# Side-chain replacements in a nanobody designed against a DUF4154 protein

The starting design was a 119-residue nanobody (VHH) directed at a DUF4154 domain-containing protein from Thioflexithrix psekupsensis. It did not settle into any reliable position on the target. All structures and binding outcomes described here were estimated by computation, and none has been measured.

Target sequence: MLVGGLHSGSALANTSVADEYQVKAVFLYNFANFVKWPEKAFSDDDSFYICVYGKDPFKKNLDIAVQGEKVQGRHILIKRSNLLAELLNCQVLFVSDSEASDLKNILKDIGNRPILTVSDIVDFAQAGGIIEFYLQSSNVRLMVNLAAARQVDLVISANLLRVSKIVKE

Starting nanobody: QVQLVESGGGLVQPGGSLRLSCAASGFTVSDYDMYWVRQAPGKGPEWLSHMNSLHGSAKYTDSVKGRFTISRDNAKNTLYLQMNSLKPDDTAVYYCVALDLWEGGRYYWGQGTQVTVSS

A model of the two together, with the target as the first chain:
């Protein structure tokens, strides 16, 4: 969505609601730098997996956001699948809204694996997911379930928490 | 107040080059994720290039990879797009865009500069 001012420049600086999945893709990349995984989360010294489960809303936005990037010496790689079992080695797992009706089973099947679960499914964080995207006045905001992160040995930086709403335990 | 002002557009023949500039004020260009976006007549926006704030690395969509180069000059608080090997399909209005990620994911847009590639 483009929201511009007048063509002549007298209303030059404009703001717009950011393209939702461009912003969320940039957030997923940034989470790699603001969350610390335990060493047991990595079976491969070279790879950091950001994964999308279900219907992919990011399209090219996610590939562009991580193109050529590394985190702590590991290459960031994208996986996309409609089969959760293929994504259980991921460090970041985005659960698409297409999977909302199965959310409880998904979280159960992930179990205690040190996976940063992220979604924009309504009440995802309350349900036991770790980071939920929600919209406030058309801005993308973060809801964090800190207890869920601790249960799987993920450490979320103070800087990320400072800009997030925290789920009550 | 965040402001972005693009310049350097114009008419150029196929195979030619242009350098677009985006002068930023009200923020430090290196603190924001910066983009070049174009919009051709009757088409949706095409996000061409991205320079992330975290590492300053540059990314490109396939249609411009190898032909366009995003860069910045922090001393002048200015973003650039060097466009080489221009084709008629590159004709569009080109926008500089800044993403304020941590304040809710808000984009700030410039006014745009017209690039026309024709013989």
């Amino acid at each position: 969505m483009l929201v511009g001012g007048l063509h002549s420049g007298s209303a030059l600086a404009n703001t717009s609601v950011a393209d939702e999945y461009q912003v969320k893709a940039v957030f997923l990349y940034n989470f790699a730098n603001f969350v610390k995984w335990p060493e047991k989360a990595f079976s491969d010294d070279d790879s950091f997996y950001i994964c999308v489960y279900g219907k992919d809303p990011f399209k090219k936005n996610l590939d562009i956001a991580v193109q050529g990037e590394k985190v702590q010496g590991r290459h960031i790689l994208i996986k996309r699948s409609n089969l959760l079992a293929e994504l259980l080695n991921c460090q970041v797992l985005f659960v698409s809204d297409s999977e909302a009706s199965d959310l409880k089973n998904i979280l159960k099947d992930i179990g205690n694996r040190p996976i940063l679960t992220v979604s924009d499914i309504v009440d995802f964080a309350q349900a036991g997911g770790i980071i939920e995207f929600y919209l406030q006045s058309s801005n993308v905001r973060l809801m964090v379930n800190l207890a869920a992160a601790r249960q799987v040995d993920l450490v979320i930086s103070a800087n990320l928490l400072r800009v997030s709403k925290i789920v009550k335990e | 107040q965040v402001q972005l002002v693009e310049s350097g557009g114009g008419l150029v023949q196929p195979g030619g080059s242009l350098r677009l500039s985006c002068a930023a004020s009200g923020f430090t260009v290196s603190d924001y994720d910066m983009y070049w976006v174009r919009q051709a007549p009757g088409k949706g926006p095409e996000w061409l290039s991205h320079m992330n704030s975290l590492h300053g690395s540059a990314k490109y969509t396939d249609s411009v990879k190898g032909r366009f180069t995003i860069s910045r000059d922090n001393a002048k608080n200015t973003l650039y797009l060097q466009m080489n090997s221009l084709k008629p399909d590159d004709t569009a209005v080109y926008y500089c865009v800044a993403l304020d990620l941590w304040e809710g994911g808000r984009y700030y847009w410039g006014q745009g500069t017209q690039v026309t590639v024709s013989s």

Residues were numbered sequentially along each chain, not by an antibody scheme. Each variant was made from, and compared with, the best design so far, called the incumbent.

## L54S and L101W

This variant exchanged the binder's Leu54 in CDR2 for a small polar residue and Leu101 in CDR3 for a large aromatic one. Neither leucine had contacts that could be assigned. The modelled interaction got weaker, and the starting design remained the incumbent. The variant's placement was also uncertain, leaving no structural explanation.

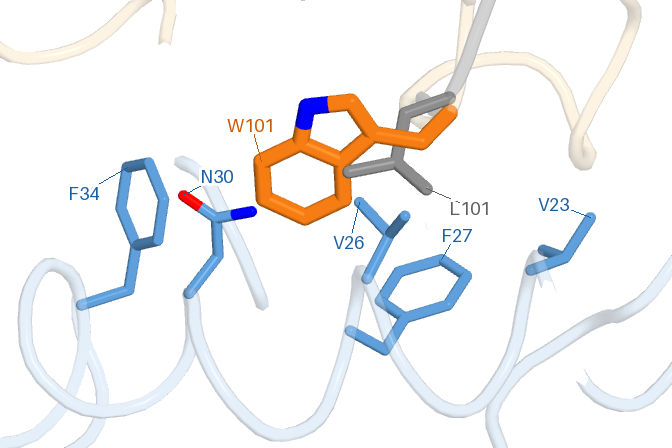
L101W is shown near target Val26, Phe27 and Asn30, with the old side chain gray, the new one orange and target residues blue. Each close-up shows one of several predicted models, with close polar atoms joined by dashes; the text counts only contacts that most of the models share.

## S57N and G105F

The binder's Ser57 in CDR2 became asparagine, and Gly105 in CDR3 became phenylalanine. Neither had a known partner on the target. The pair was predicted to be harmful and was dropped. With no dependable pose, the loss could not be traced to either position.

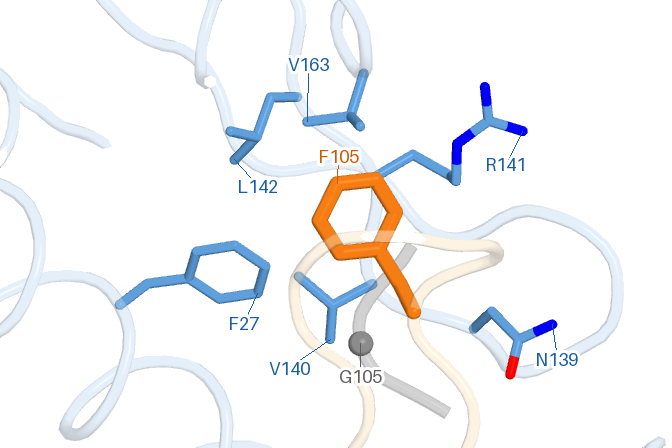
G105F is shown near target Phe27, Val140 and Arg141, with the earlier binder laid onto the variant's pose.

## D33N and A58E

These replacements removed a negative charge from the binder's CDR1 and added one to CDR2. The contacts of Asp33 and Ala58 were undefined. A weaker modelled interaction followed, so the incumbent stayed. The binding position remained unresolved, as did the cause.

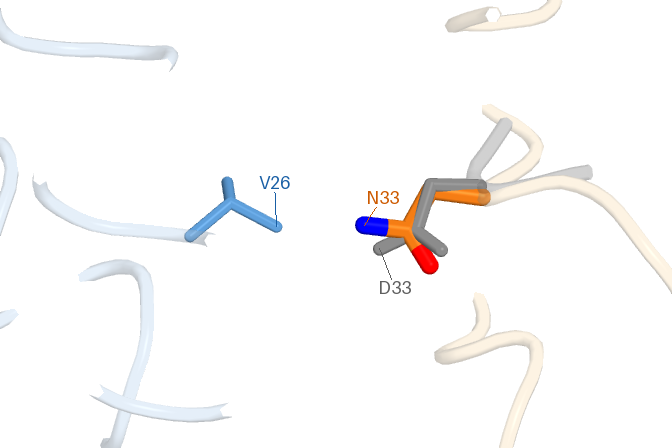
D33N is shown with target Val26.

## L99M

The binder's Leu99, at the start of CDR3 and with no established contact, was replaced by methionine. The modelled interaction got far stronger, and this variant became the incumbent. The nanobody now took a well-defined position, with Met99 resting against Val26 on a target helix. Methionine is hydrophobic like leucine but unbranched and more flexible, which may have let it fit this surface and helped the loop settle.

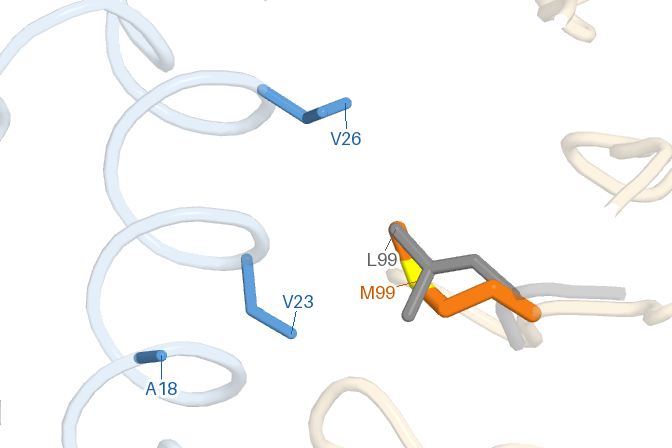
L99M is shown with target Ala18, Val23 and Val26.

## D33M and G105L

Two hydrophobic side chains were introduced into the binder, at Asp33, which grazed target Val26, and Gly105, which grazed target Val23. The combination was predicted to be very harmful and was discarded. The nanobody no longer had a reliable placement. Either residue might have crowded the helix or disturbed its own loop, but their effects could not be separated.

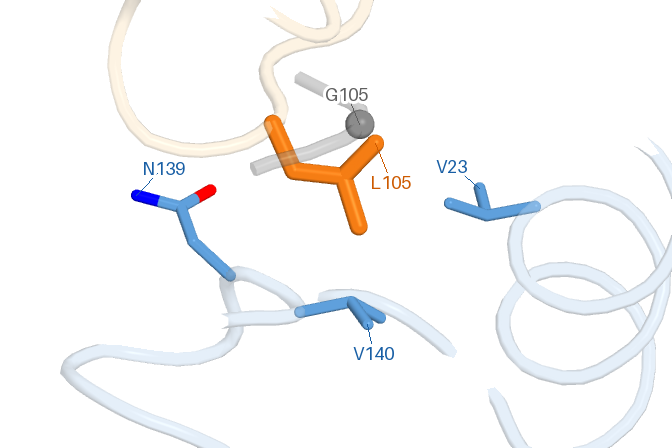
G105L is shown near target Val23, Asn139 and Val140, with the variant laid onto the incumbent's pose.

## G104S

Serine replaced the binder's Gly104, a CDR3 residue whose backbone was hydrogen-bonded to the backbone of Val140 in a target strand. This single replacement made the modelled interaction far weaker and was not kept. The defined pose disappeared. Glycine allows close approach and backbone angles that other residues resist, and the pairing with the strand probably relied on one of these properties.

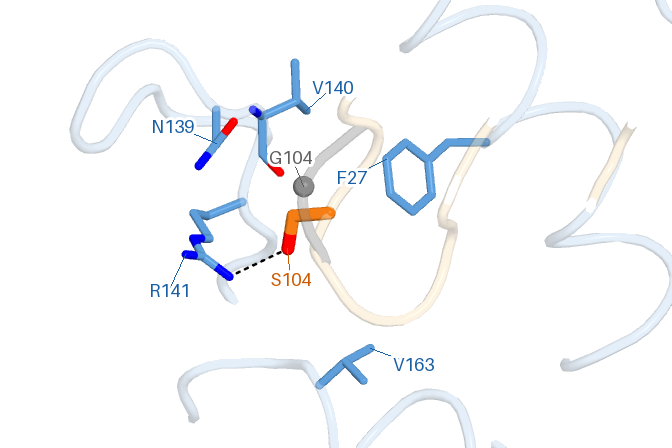
G104S is shown with target Asn139, Val140 and Arg141.

## Y32L and Y107F

The binder's Tyr32 in CDR1, which had no persistent target contact, became leucine. Tyr107 in CDR3, which lay against target Val23 and hydrogen-bonded to target Gln22, became phenylalanine. Together they were predicted to be helpful, and both passed into the new incumbent.

Phe107 kept the Val23 contact without the hydrogen bond, while Leu32 still made no lasting contact. The tyrosine hydroxyl therefore seemed dispensable. The contacts did not explain the gain, which could have come from either replacement.

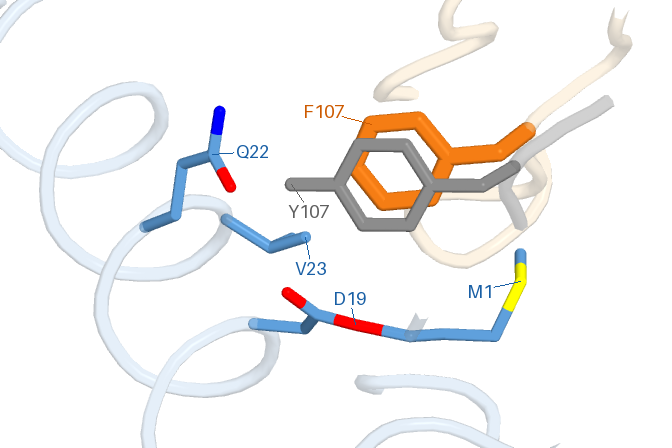
Y107F is shown with target Asp19, Gln22 and Val23.

## D33G

This variant removed the side chain of the binder's Asp33, which only brushed target Val26. The modelled interaction became much weaker, and the incumbent was retained. No dependable pose remained, a larger effect than so light a contact could explain. Aspartate may have supported the shape of the binding loops, or glycine may have made CDR1 too flexible.

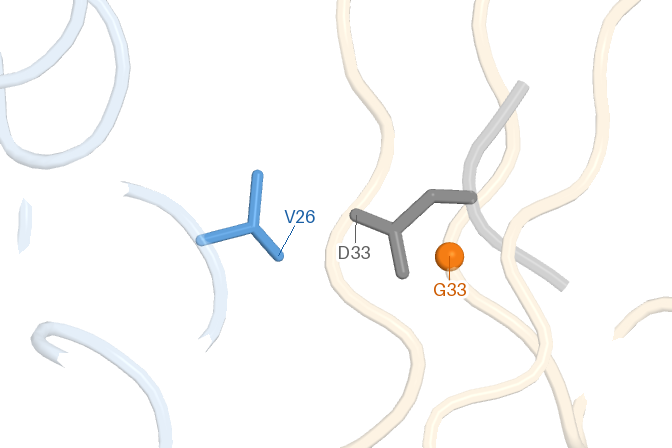
D33G is shown with target Val26.

## G104A and F107G

In the binder's CDR3, alanine replaced Gly104, the backbone partner of target Val140, and glycine replaced Phe107, which covered target Val23. The prediction was that the pair would be very harmful, and it was rejected.

The nanobody shifted. The backbones of Ala104 and Gly107 hydrogen-bonded to target Asn139 and Asp19, respectively, and binder Met99 reached Val23. However, binder Leu54 lost its packing against target Tyr29, Asn33 and Phe34. The new contacts apparently could not make up for the lost strand pairing and hydrophobic packing.

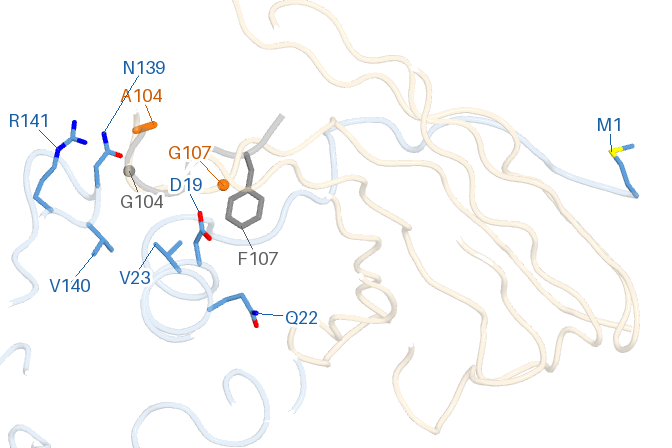
F107G and G104A are shown with target Asp19, Val23, Asn139 and Val140.

## G105F

Here phenylalanine was the only replacement, taking the place of the binder's Gly105, which lightly touched target Val23. The modelled interaction weakened sharply, so the incumbent stood. The variant had no trustworthy placement. Next to the strand-pairing Gly104, the loop probably lacked room for a side chain or needed a second glycine to make its turn.

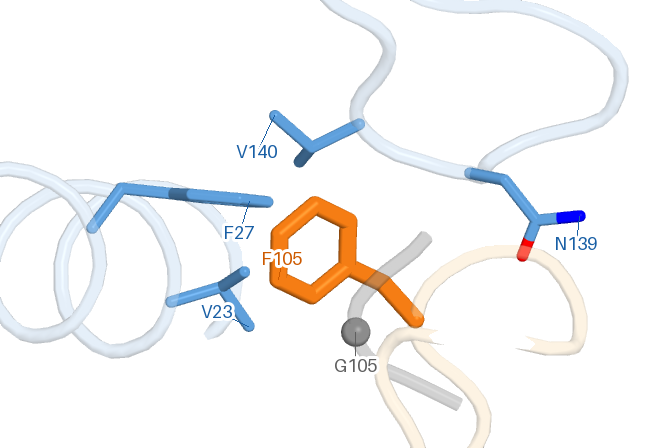
G105F is shown near target Val23, Phe27 and Val140, with the variant laid onto the incumbent's pose.

## E103D and G105S

The binder's Glu103, in marginal contact with target Asn139 and Arg141, was shortened to aspartate. Gly105, at the edge of target Val23, became serine. These modest replacements were predicted to be very harmful and were not carried forward.

In a shifted pose, Asp103 had no lasting contact and binder Phe107 gained one with target Ala18. Ser105 hydrogen-bonded to the backbone of target Val140, but binder Gly104 lost its own bond to that residue. The original backbone pairing may have been worth more than its substitute, although E103D could also have contributed.

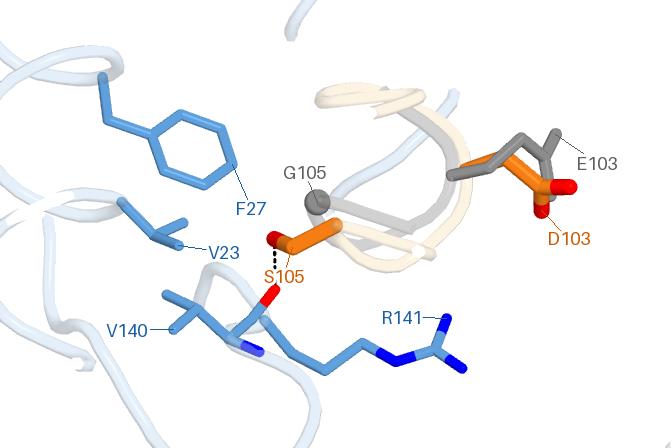
G105S and E103D are shown with target Val23, Phe27, Val140 and Arg141.

## H55Y and G104L

Tyrosine replaced the binder's His55 in CDR2, which hydrogen-bonded to target Tyr29, and leucine replaced Gly104, which paired with target Val140. The result was a far weaker modelled interaction, and neither was kept. The pose became uncertain. Given the effect of serine alone at position 104, leucine could plausibly account for the loss, so little was learned about Tyr55.

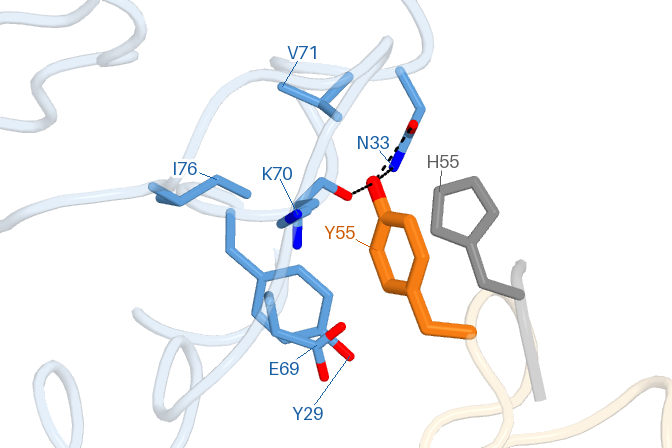
H55Y is shown with target Tyr29, Asn33, Glu69 and Lys70.

## N52D and H55K

Two charged residues were placed in the binder's CDR2. Aspartate replaced Asn52, which skimmed target Tyr29 and Glu69, and lysine replaced His55, the hydrogen-bond partner of Tyr29. The modelled interaction got stronger, making this variant the incumbent.

Asp52 packed against Tyr29, and Lys55 hydrogen-bonded to the backbone of target Lys70. Lysine's reach may have suited this target loop, and its positive charge may have eased the repulsion between Asp52 and the nearby Glu69. Neither replacement was tested alone.

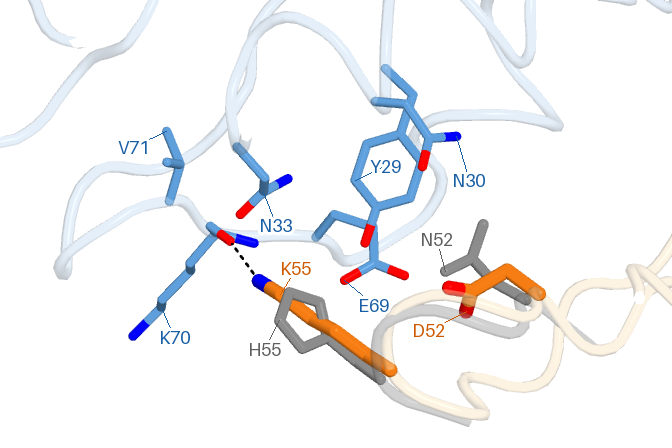
H55K and N52D are shown with target Tyr29, Glu69 and Lys70.

## Y35F and L54I

The binder's Tyr35 in CDR1, in light contact with target Gln22 and Val26, lost its hydroxyl. Leu54, which lay against target Tyr29, Asn33 and Phe34, became isoleucine. This conservative pair was predicted to be harmful and was set aside.

The pose moved, and Phe35 packed against Gln22. Ile54 kept Tyr29 and Asn33 but traded Phe34 for target Asn30. Isoleucine branches closer to the backbone and may have fitted the aromatic patch less well, though Y35F could have shared responsibility.

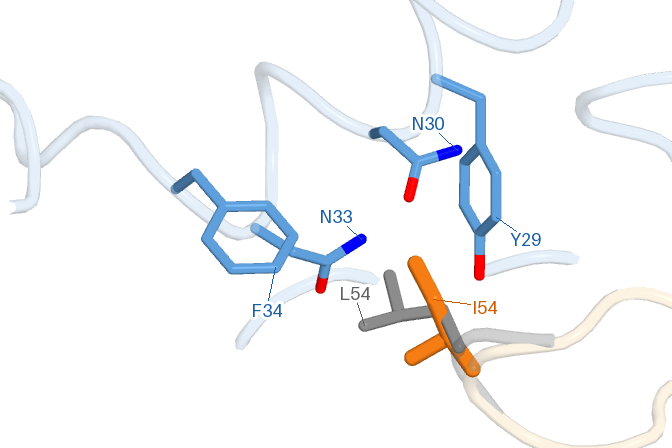
L54I is shown with target Tyr29, Asn30, Asn33 and Phe34.

## K59R and L101P

Arginine replaced the binder's Lys59 in CDR2, which ran along target Ile64, Ala65, Gln67 and Glu69, hydrogen-bonded to the Ala65 backbone and formed a salt bridge with Glu69. Proline replaced Leu101 in CDR3, which packed against target Val26, Phe27 and Asn30.

The modelled interaction got far weaker, leaving the incumbent in place. No reliable pose was found. Proline could have both reduced the hydrophobic contact and distorted CDR3, but an effect of the bulkier arginine could not be excluded.

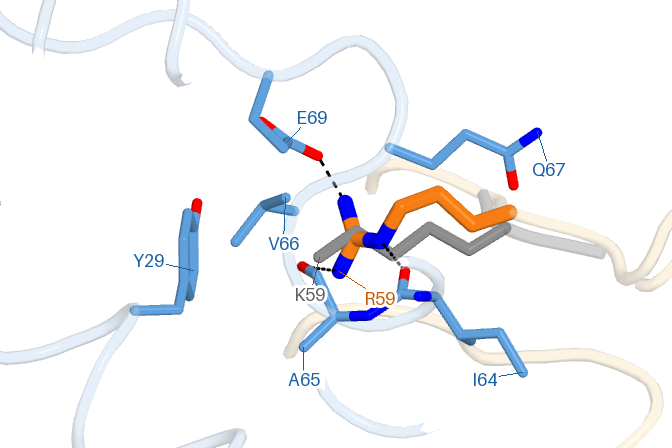
K59R is shown with target Ile64, Ala65, Gln67 and Glu69.

## D52N and K59H

The binder's Asp52, lying against target Tyr29 and close to the like-charged Glu69, reverted to asparagine. Histidine replaced Lys59, which bridged to Glu69 and packed along the neighboring target residues. The pair was predicted to be harmless but brought no clear gain, so the incumbent was kept.

Asn52 and His59 both hydrogen-bonded to Glu69. His59 preserved the packing and bonded to the backbones of target Ile64 and Gln67, while binder Trp109 gained a contact with target Leu12. Relief of the repulsion and the new bonds may have balanced the lost salt bridge.

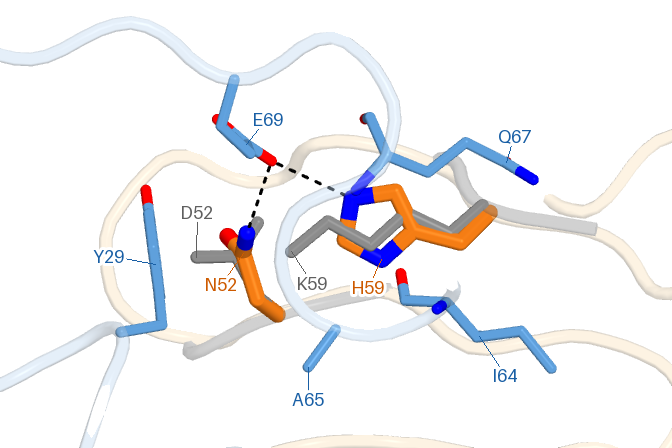
K59H and D52N are shown with target Tyr29, Ile64, Gln67 and Glu69.

## The resulting design

The best design overall was the N52D and H55K variant, which also carried L99M, Y32L and Y107F. Its modelled interaction was far stronger than that of the starting nanobody, and its interface was predicted with confidence.

Final nanobody: QVQLVESGGGLVQPGGSLRLSCAASGFTVSDLDMYWVRQAPGKGPEWLSHMDSLKGSAKYTDSVKGRFTISRDNAKNTLYLQMNSLKPDDTAVYYCVAMDLWEGGRFYWGQGTQVTVSS

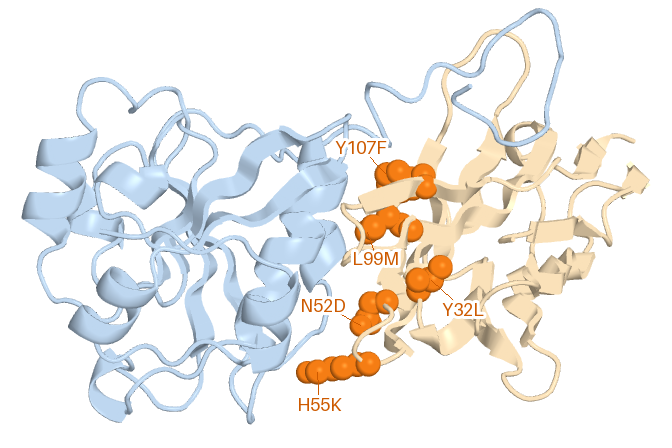
The final complex is shown with the target pale blue, the binder pale orange and the side chains that differ from the start as orange spheres.

## What the predictions favored

The predictions favored hydrophobic CDR3 side chains over the target's helical face. Binder Met99 sat on Val26, Leu101 on Val26, Phe27 and Asn30, Trp102 on Phe27, Asn30, Phe34 and Val163, and Phe107 on Val23. Leu54 in CDR2 extended this cover to target Tyr29, Asn33 and Phe34. Methionine at position 99 was the only gain isolated to one replacement, and Trp102 was never varied.

The target segment from Ile64 to Lys70 was matched by polar CDR2 residues. Binder Lys55 reached the Lys70 backbone, Ser57 bonded to Glu69, and positions 52 and 59 did about equally well as aspartate with lysine or asparagine with histidine. In the binder's framework, Trp47, Tyr60, Tyr95 and Trp109 added untested contacts with target Gln22, Gln67, Leu6 and Val3, respectively.

At the target strand, the predictions favored glycine at binder positions 104 and 105, with the Gly104 backbone paired to Val140. They argued against adding a side chain at either position, against replacing binder Asp33 despite its light contact, and against new hydrogen bonds gained at the cost of the established pose.